# Tuning a nanobody against Alkalicoccus flavodoxin

The target was flavodoxin from Alkalicoccus: MKVVIIYATLNGHTEELASLIEENLKSGAIEVDVKESYEISGSDLPAYDAVLIGTYTYGDGDVPDDMLDIYEEIEEMELDGKPTAVFGSGDTFYDHFAGAVDKFTDLLKARGGKMITESMKVDIMLDEEEVEEKASLFSKEISASLLSQ

The starting nanobody, numbered sequentially rather than by an antibody scheme, was: QVKLEESGGGLVQAGGSLRLSCAASERTVSKYAMAWFRQAPGAEREFVAVIYKSGRRAYYADSVKGRFTISRDNAKVTVYLQMNNLKREDTAVYFCAVSEYNWGRGLADNIKYWGQGTQVTVSS

Predicted starting complex, target first:
């Protein structure tokens, strides 16, 4: 199984989530590539068995500029049941907590992606242990889905 | 008001070692991530290392990986930076820092308290 994690980060939160998910997912059965959004294009995605999207949120629920290129490339693709999941960080103080996560989730569904776990939204104010637990649960659900095929 | 006092800086030959310490004036600091930053003359302050409140996770700038080790003692409310195999490019003022967040790397924009800094000079 070959998984790609594609992310962008502003303050390191989403980067840490990507690293924790990689750490929990990689095994003898699962190979994980971690790419910043500028390192990969939509044409690379067919080579992976699953695609995980990690995004922070800009403004009030907006997809950040760093993620717009991959967002627009996916808009032009058919994912044809490819396993996908979305994660990200945000601040619960805003009305649209981690709203970019929702926008990517809707995009992946609209393009035929199979959402293999519930999207993970992580509050920037959580403690280290809570973040680790959320990332572990998210990764376990992904592993269970991918390895049950 | 929280005060951070760095110590352990000085002059060292290339290839040598130093250990920096930073003691916090308030016990509440033990609940936060603590970090080291550095600033060379004419440069912007740059991230060096961070350690989360539990002490279980630490992250490093690429330039210091394998040479520097961050650690903490929450009973003493102190963070340490062990610097081995020092190079001339490590010459800088080193700042202790406390983050508003207890996770997330690259924390410069999220620093709650800064120390005064301690000079490290690496001679050839």
């Amino acid at each position: 199984m070959k998984v790609v994690i594609i992310y962008a980060t502003l303050n390191g939160h989403t980067e840490e989530l990507a690293s924790l998910i990689e750490e929990n997912l990689k095994s003898g059965a699962i190979e994980v590539d971690v790419k910043e959004s500028y390192e990969i294009s939509g044409s690379d995605l067919p080579a992976y068995d699953a695609v995980l999207i990690g995004t922070y949120t800009y403004g009030d629920g907006d997809v950040p500029d760093d993620m717009l290129d991959i967002y627009e490339e996916i808009e032009e693709m058919e994912l044809d049941g490819k396993p996908t999941a979305v994660f990200g960080s945000g601040d619960t103080f805003y009305d649209h907590f981690a709203g970019a996560v929702d926008k990517f989730t809707d995009l992946l569904k609209a393009r035929g992606g199979k959402m293999i776990t519930e999207s993970m939204k992580v509050d920037i104010m959580l403690d280290e242990e809570e973040v680790e637990e959320k990332a572990s649960l998210f990764s376990k659900e992904i592993s269970a889905s991918l390895l049950s095929q | 008001q929280v005060k951070l006092e760095e110590s352990g800086g000085g002059l060292v030959q290339a290839g040598g070692s130093l250990r920096l310490s930073c003691a916090a004036s308030e016990r509440t600091v033990s609940k936060y991530a603590m970090a080291w930053f550095r600033q060379a003359p004419g440069a912007e302050r740059e991230f060096v290392a961070v350690i989360y409140k539990s002490g279980r996770r630490a992250y490093y700038a690429d330039s210091v990986k394998g040479r520097f080790t961050i650690s903490r003692d929450n009973a003493k409310v102190t963070v340490y930076l062990q610097m081995n195999n020092l190079k001339r490019e490590d010459t800088a003022v080193y700042f202790c820092a406390v983050s508003e967040y207890n996770w997330g790397r690259g924390l410069a924009d999220n620093i709650k308290y800064w120390g005064q800094g301690t000079q490290v000079t690496v001679s050839s």

Every structure and every effect on binding described here was computed, not measured.

## Trial 1: Lys53Arg

Swapping Lys53 for arginine in the binder's CDR2 loop made predicted affinity fall sharply. The lysine had formed a salt bridge with target Asp127. Arginine kept the positive charge, yet the variant could not be placed reliably on the target. Its longer side chain and broader tip may have suited the spot poorly.

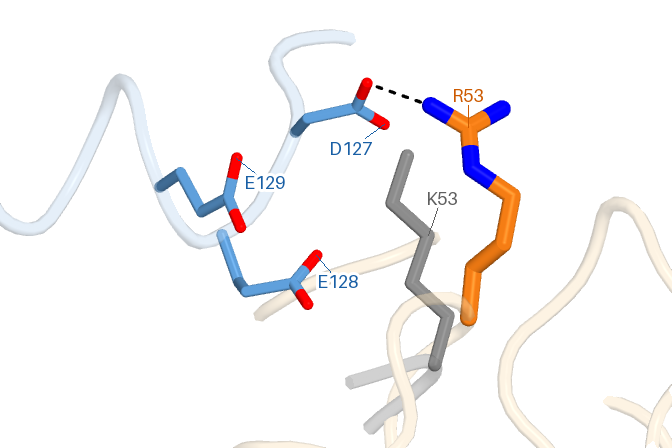
Lys53Arg beside target Asp127, Glu128 and Glu129, with the old side chain gray, the new one orange and target residues blue. Only one of the repeated predictions is pictured each time, with dashes for its possible hydrogen bonds; the description keeps to bonds found in a majority of the models.

## Trial 2: Trp103Val

Predicted affinity fell steeply with Trp103Val, in CDR3. The tryptophan had rested against target His13, Glu16, Leu17, Val122, Ile124 and Val131, and hydrogen-bonded to the backbone of Ile124. With valine, no convincing binding mode emerged. A small branched side chain probably could not span this partly hydrophobic patch, and it offered no hydrogen-bond donor.

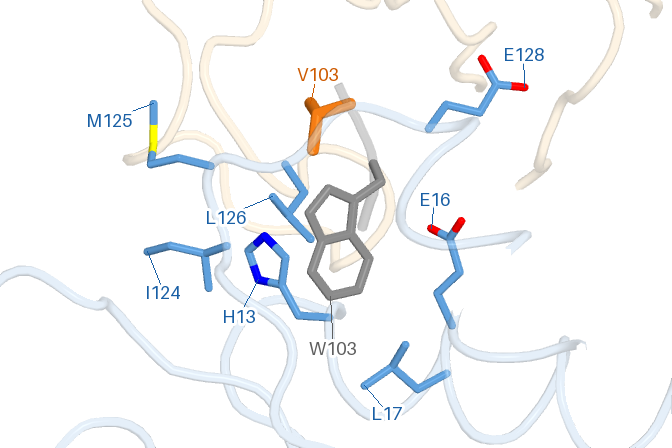
Trp103Val, overlaid on the earlier design's pose, among target residues including His13, Glu16, Leu17 and Ile124.

## Trial 3: Arg105Ser

The CDR3 swap Arg105Ser brought a large fall in predicted affinity. Arginine had reached a target helix, making a salt bridge with Glu15 and a hydrogen bond to Ser19. The serine variant's position was uncertain, plausibly because a short, neutral side chain supplied neither the reach nor the charge.

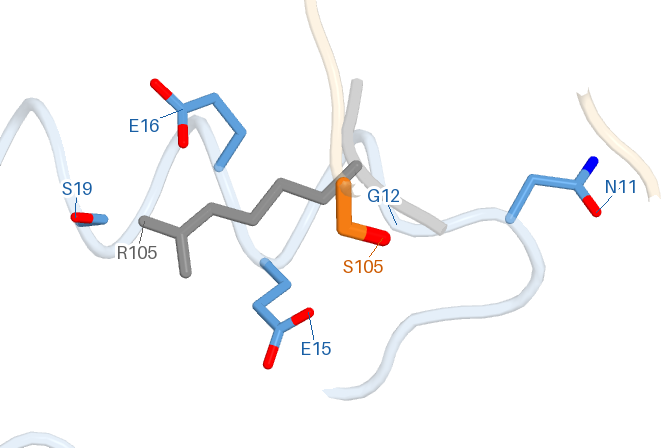
Arg105Ser with target Asn11, Gly12, Glu15, Glu16 and Ser19.

## Trial 4: Tyr52Val

With Tyr52Val in CDR2, predicted affinity fell far below that of the running best. Tyrosine had lain against target Glu16 and Glu128 while hydrogen-bonding to Glu16. Valine gave no dependable model of the complex. It removed the ring and the hydroxyl together, so this trial could not separate their contributions.

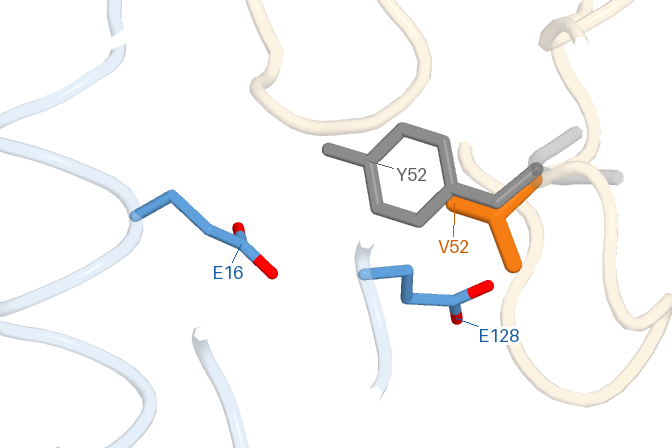
Tyr52Val with target Glu16 and Glu128.

## Trial 5: Asn102Gly

Replacing CDR3's Asn102 with glycine caused predicted affinity to fall heavily. The asparagine had only grazed target Asp127 and Glu128, so its contacts did little to explain why the variant lacked a clear pose. One possibility is that glycine loosened the loop right next to binder Trp103.

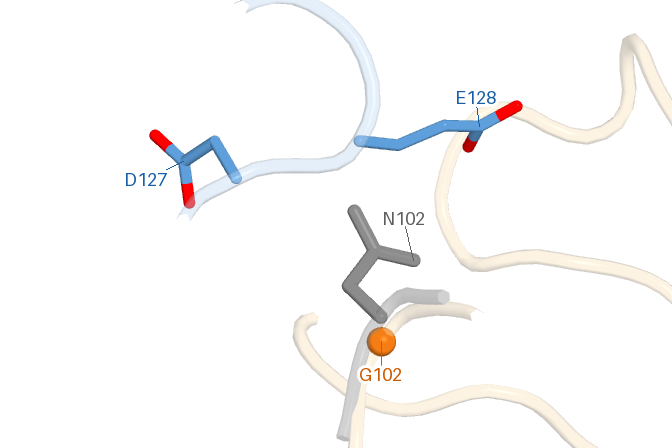
Asn102Gly near target Asp127 and Glu128.

## Trial 6: Ser54Val

Predicted affinity fell a long way with Ser54Val, in CDR2. Serine had hydrogen-bonded to target Glu128, and the valine variant had no trustworthy placement. Trading a small hydroxyl-bearing side chain for a greasy, branched one likely made a poor match for this acidic surface.

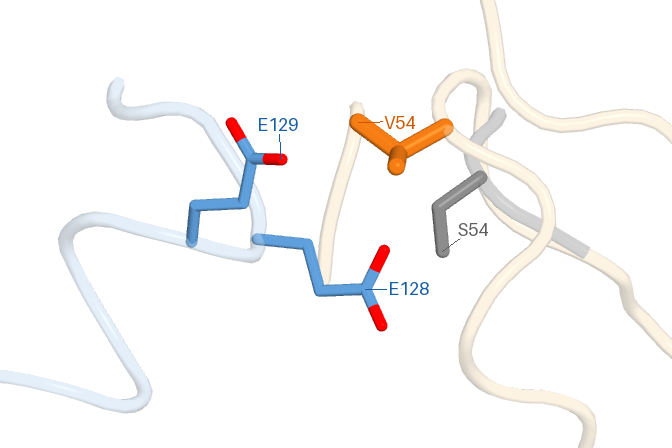
Ser54Val beside target Glu128 and Glu129.

## Trial 7: Tyr101Ala

Trimming CDR3's Tyr101 to alanine made predicted affinity fall, though less severely than the earlier swaps had. The ring had covered target His13, Ile124 and Met125. Alanine left the binding mode unresolved, and its lone methyl group presumably could not cover the same surface.

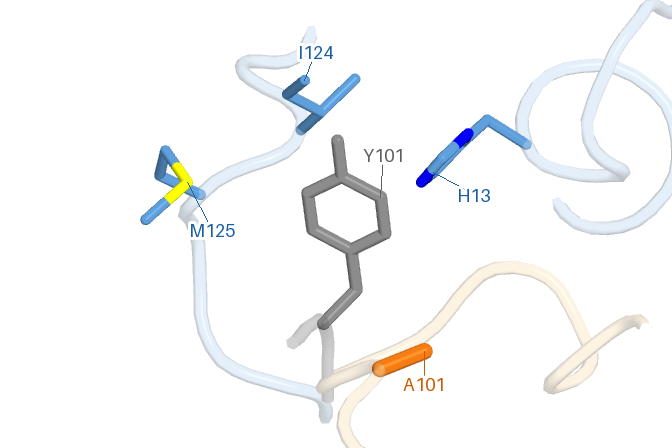
Tyr101Ala with target His13, Ile124 and Met125.

## Trial 8: Trp103Tyr

Trp103Tyr produced a steep fall in predicted affinity. Tryptophan had spanned the target from the helix bearing His13 across to Val122 and Ile124, whereas tyrosine yielded no reliable pose. Together with the valine result, this suggested that the site favored the indole's particular size, shape and hydrogen-bonding geometry.

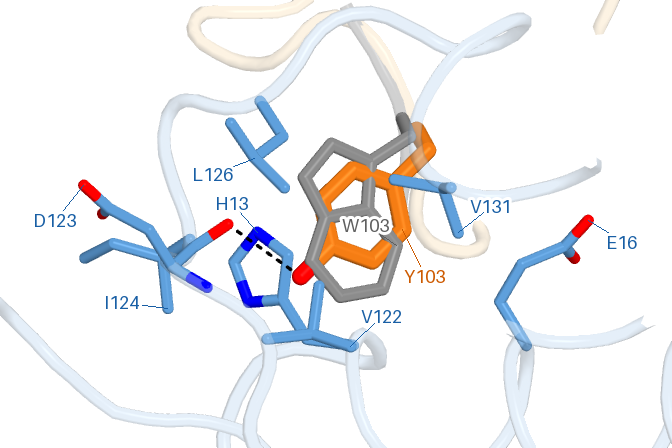
Trp103Tyr among target residues including His13, Glu16, Val122, Ile124 and Val131.

## Trial 9: Tyr52His

When binder Tyr52 became histidine, predicted affinity fell sharply. The resulting complex was too uncertain to show whether any contact with target Glu16 or Glu128 survived. Histidine can donate a hydrogen bond, but it is shorter than tyrosine and may not have reached Glu16. The starting design remained the running best.

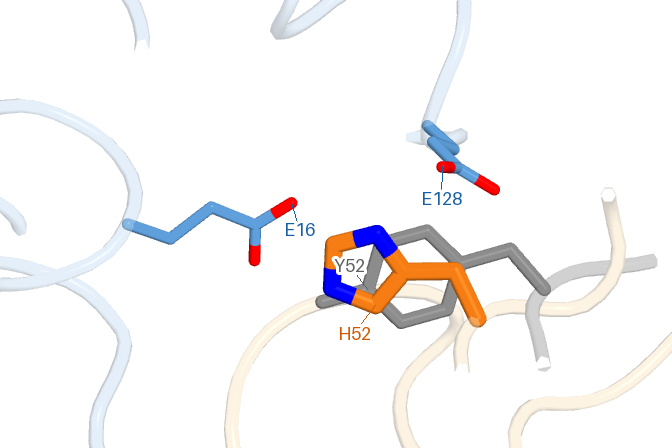
Tyr52His with target Glu16 and Glu128.

## Trial 10: Leu107Tyr

Predicted affinity rose with Leu107Tyr in CDR3, and the variant became the running best. Leucine had merely brushed target Asn11. Tyrosine settled against Asn11 and Gly12 and hydrogen-bonded to Glu15, so a flat ring with a polar tip seemed better suited to this junction of loop and helix.

Other contacts shifted too. Binder Tyr59 gained a hydrogen bond to target Glu16, while binder Asn102 and Trp103 gained bonds to the backbones of target Glu128 and Leu126, respectively. The backbone of binder Gly104 lost its bond to Glu16. These adjustments may have shared in the result.

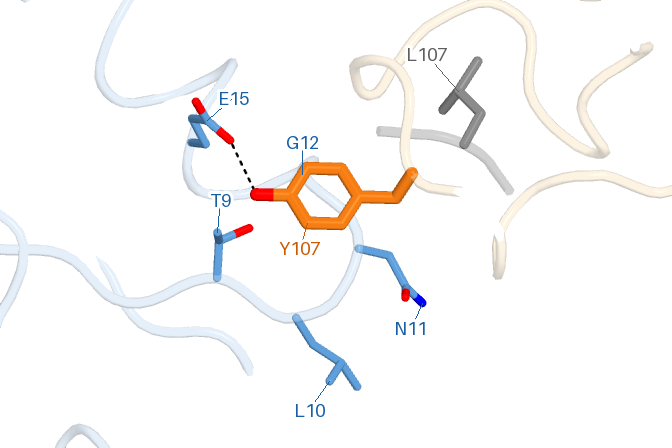
Leu107Tyr beside target Thr9, Leu10, Asn11, Gly12 and Glu15.

## Trial 11: Ser54Leu

Added to the design carrying Tyr107, Ser54Leu made predicted affinity fall. Serine had bonded to target Glu128 through both its backbone and its side chain. Leucine kept the backbone bond and leaned on Glu128 and Glu129, but the side-chain bond disappeared, as did binder Arg56's salt bridge to Glu128. As with valine, nonpolar bulk appeared a poor substitute for the hydroxyl.

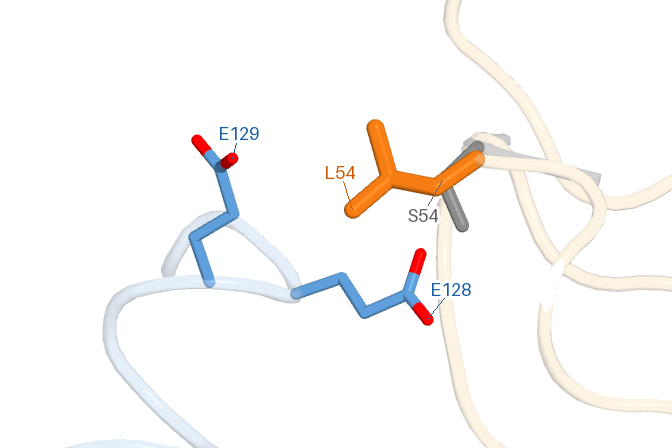
Ser54Leu beside target Glu128 and Glu129.

## Trial 12: Tyr101Ser

A large fall in predicted affinity followed Tyr101Ser. Serine formed a hydrogen bond to target His13 but gave up the ring's packing against His13, Ile124 and Met125. Both small replacements tried here had fared worse than tyrosine, suggesting that broad coverage of this patch mattered more than an added polar contact.

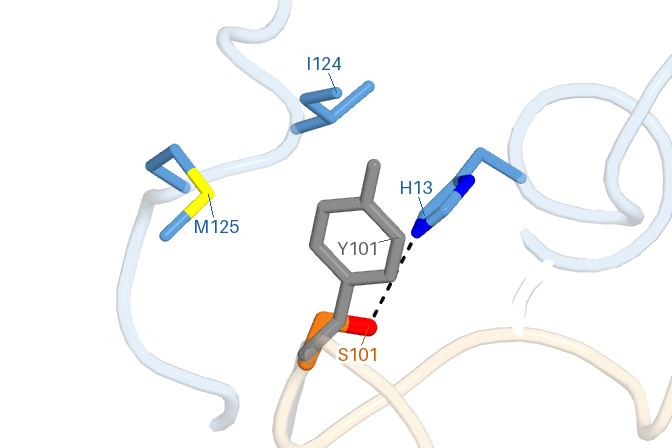
Tyr101Ser with target His13, Ile124 and Met125.

## Trial 13: Asn102Asp

Predicted affinity fell heavily with Asn102Asp. In the running best, the asparagine sat against target Asp127 and Glu128 and hydrogen-bonded to the Glu128 backbone. The aspartate variant had no well-defined pose. Although nearly identical in shape, aspartate lacks the amide donor, and its negative charge was probably unwelcome beside those acidic residues.

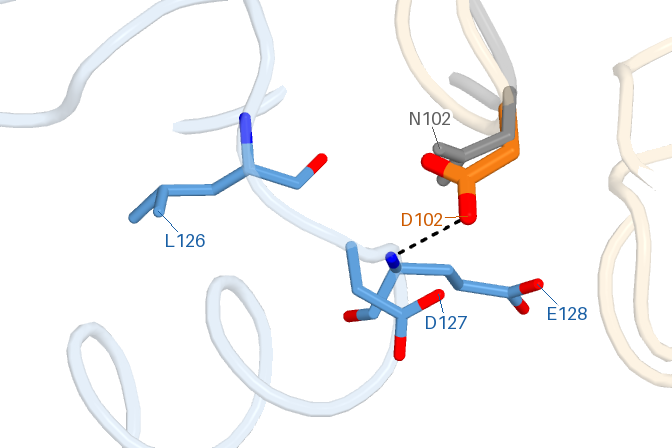
Asn102Asp near target Leu126, Asp127 and Glu128.

## Trial 14: Arg56Tyr

With Arg56Tyr in CDR2, predicted affinity rose, and the swap joined Leu107Tyr in the running best. The local contacts did not explain this: arginine had made salt bridges with target Glu128 and Glu132, while tyrosine only skimmed Glu128.

Elsewhere, the backbones of binder Gly104 and Arg105 gained hydrogen bonds to target Glu16, and binder Asn102 switched its bond from the backbone of Glu128 to the side chain. Binder Trp103 lost its bond to the target's Leu126 backbone, and Arg105 lost its packing against target Gly12. The benefit may have been indirect, coming from a better seating of CDR3.

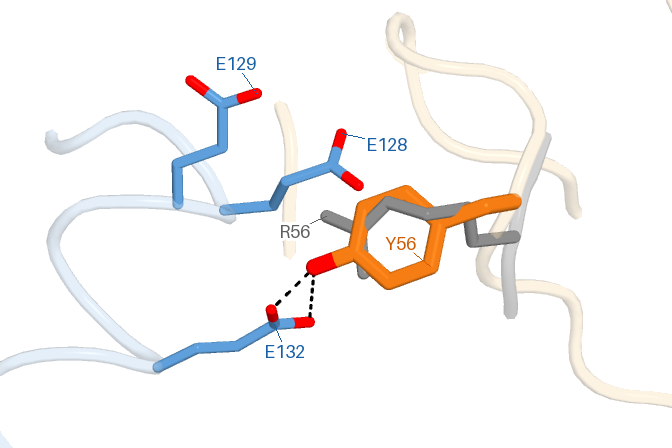
Arg56Tyr with target Glu128, Glu129 and Glu132.

## Trial 15: Tyr52Phe

Tyr52Phe sent predicted affinity falling far below the running best. Phenylalanine still lay against target Glu16 and Glu128 but could not hydrogen-bond to Glu16. Binder Gly104 and Arg105 also lost their backbone bonds to that glutamate. Binder Asn102 exchanged its bond to the Glu128 side chain for bonds to the target backbone at Leu126 and Glu128, plus contact with Asp127.

Because the swap removed only the hydroxyl, it pointed to that group as important, consistent with the valine and histidine results.

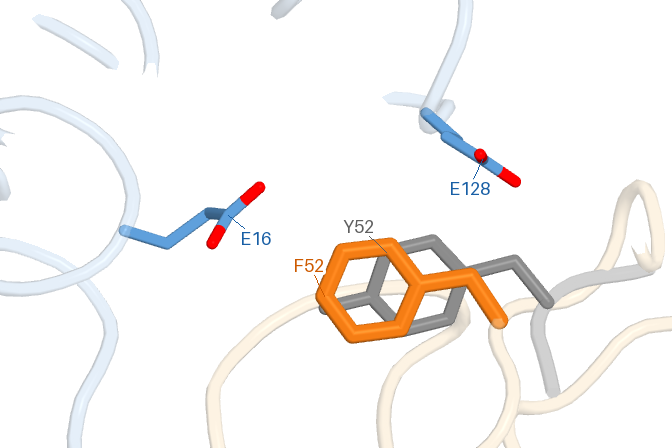
Tyr52Phe with target Glu16 and Glu128.

## Trial 16: Lys53Asp

Reversing a charge with Lys53Asp made predicted affinity fall steeply. The salt bridge to target Asp127 gave way to a carboxylate close to target Glu128, and binder Asn102 lost its hydrogen bond to Glu128. Repulsion was a likely cause, although the earlier arginine result implied that positive charge alone was not enough here.

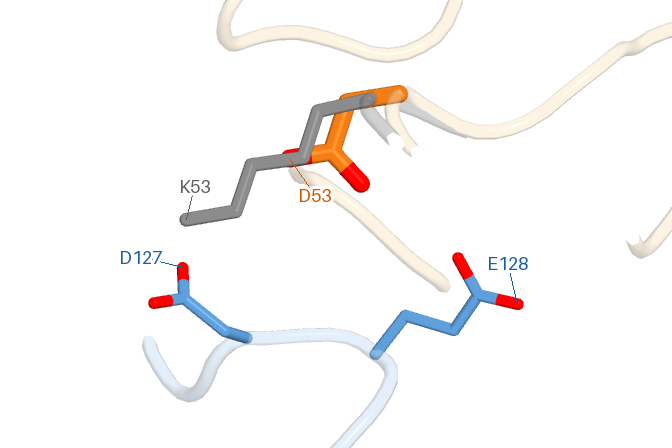
Lys53Asp beside target Asp127 and Glu128.

## Trial 17: Tyr59His

Predicted affinity fell sharply with Tyr59His in CDR2. Like tyrosine, histidine touched target Glu16 and hydrogen-bonded to it, so the direct contacts offered no clear reason. In CDR3, Trp103 gained packing against target Glu128, and Arg105 against target Gly12 and Glu15, while Gly104 and Arg105 lost their backbone bonds to Glu16. The shorter ring may have disturbed the arrangement around that glutamate.

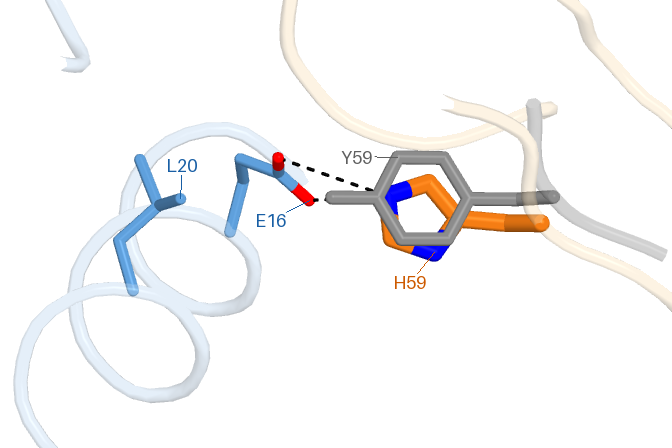
Tyr59His with target Glu16 and Leu20.

## What this target wants from a binder

The best design overall was Leu107Tyr + Arg56Tyr. Its predicted affinity was far above that of the start, and its interface was modelled with moderate confidence.

Its sequence was: QVKLEESGGGLVQAGGSLRLSCAASERTVSKYAMAWFRQAPGAEREFVAVIYKSGYRAYYADSVKGRFTISRDNAKVTVYLQMNNLKREDTAVYFCAVSEYNWGRGYADNIKYWGQGTQVTVSS

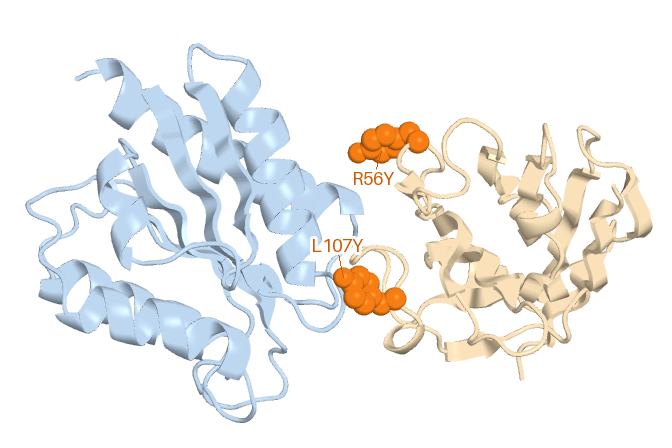
The whole final complex, with the target pale blue, the binder pale orange and the changed side chains, Tyr56 and Tyr107, as orange spheres.

In CDR3, the predictions favored large aromatic side chains: tryptophan at 103 for the patch around target Leu17, Val122 and Ile124, tyrosine at 101 over His13, Ile124 and Met125, and tyrosine at 107 against Asn11 and Gly12, within reach of Glu15.

They also favored precisely placed partners for the target's acidic residues. Target Glu16 was a hub, accepting hydrogen bonds from binder Tyr52, Tyr59 and the backbones of Gly104 and Arg105. The binder's Lys53 and Arg105 supplied positive charges for target Asp127 and Glu15, respectively, while the small, neutral donors Ser54 and Asn102 suited target Glu128.

The predictions argued against shrinking the rings at binder positions 52, 59, 101 and 103, removing the hydroxyl at 52 or 54, putting glycine at 102 or serine at 105, and adding negative charge at 53 or 102. Even lysine to arginine at 53 was costly. Yet not every salt bridge was worth keeping: at 56, a tyrosine with little direct contact gave higher predicted affinity than an arginine paired with the target's glutamates.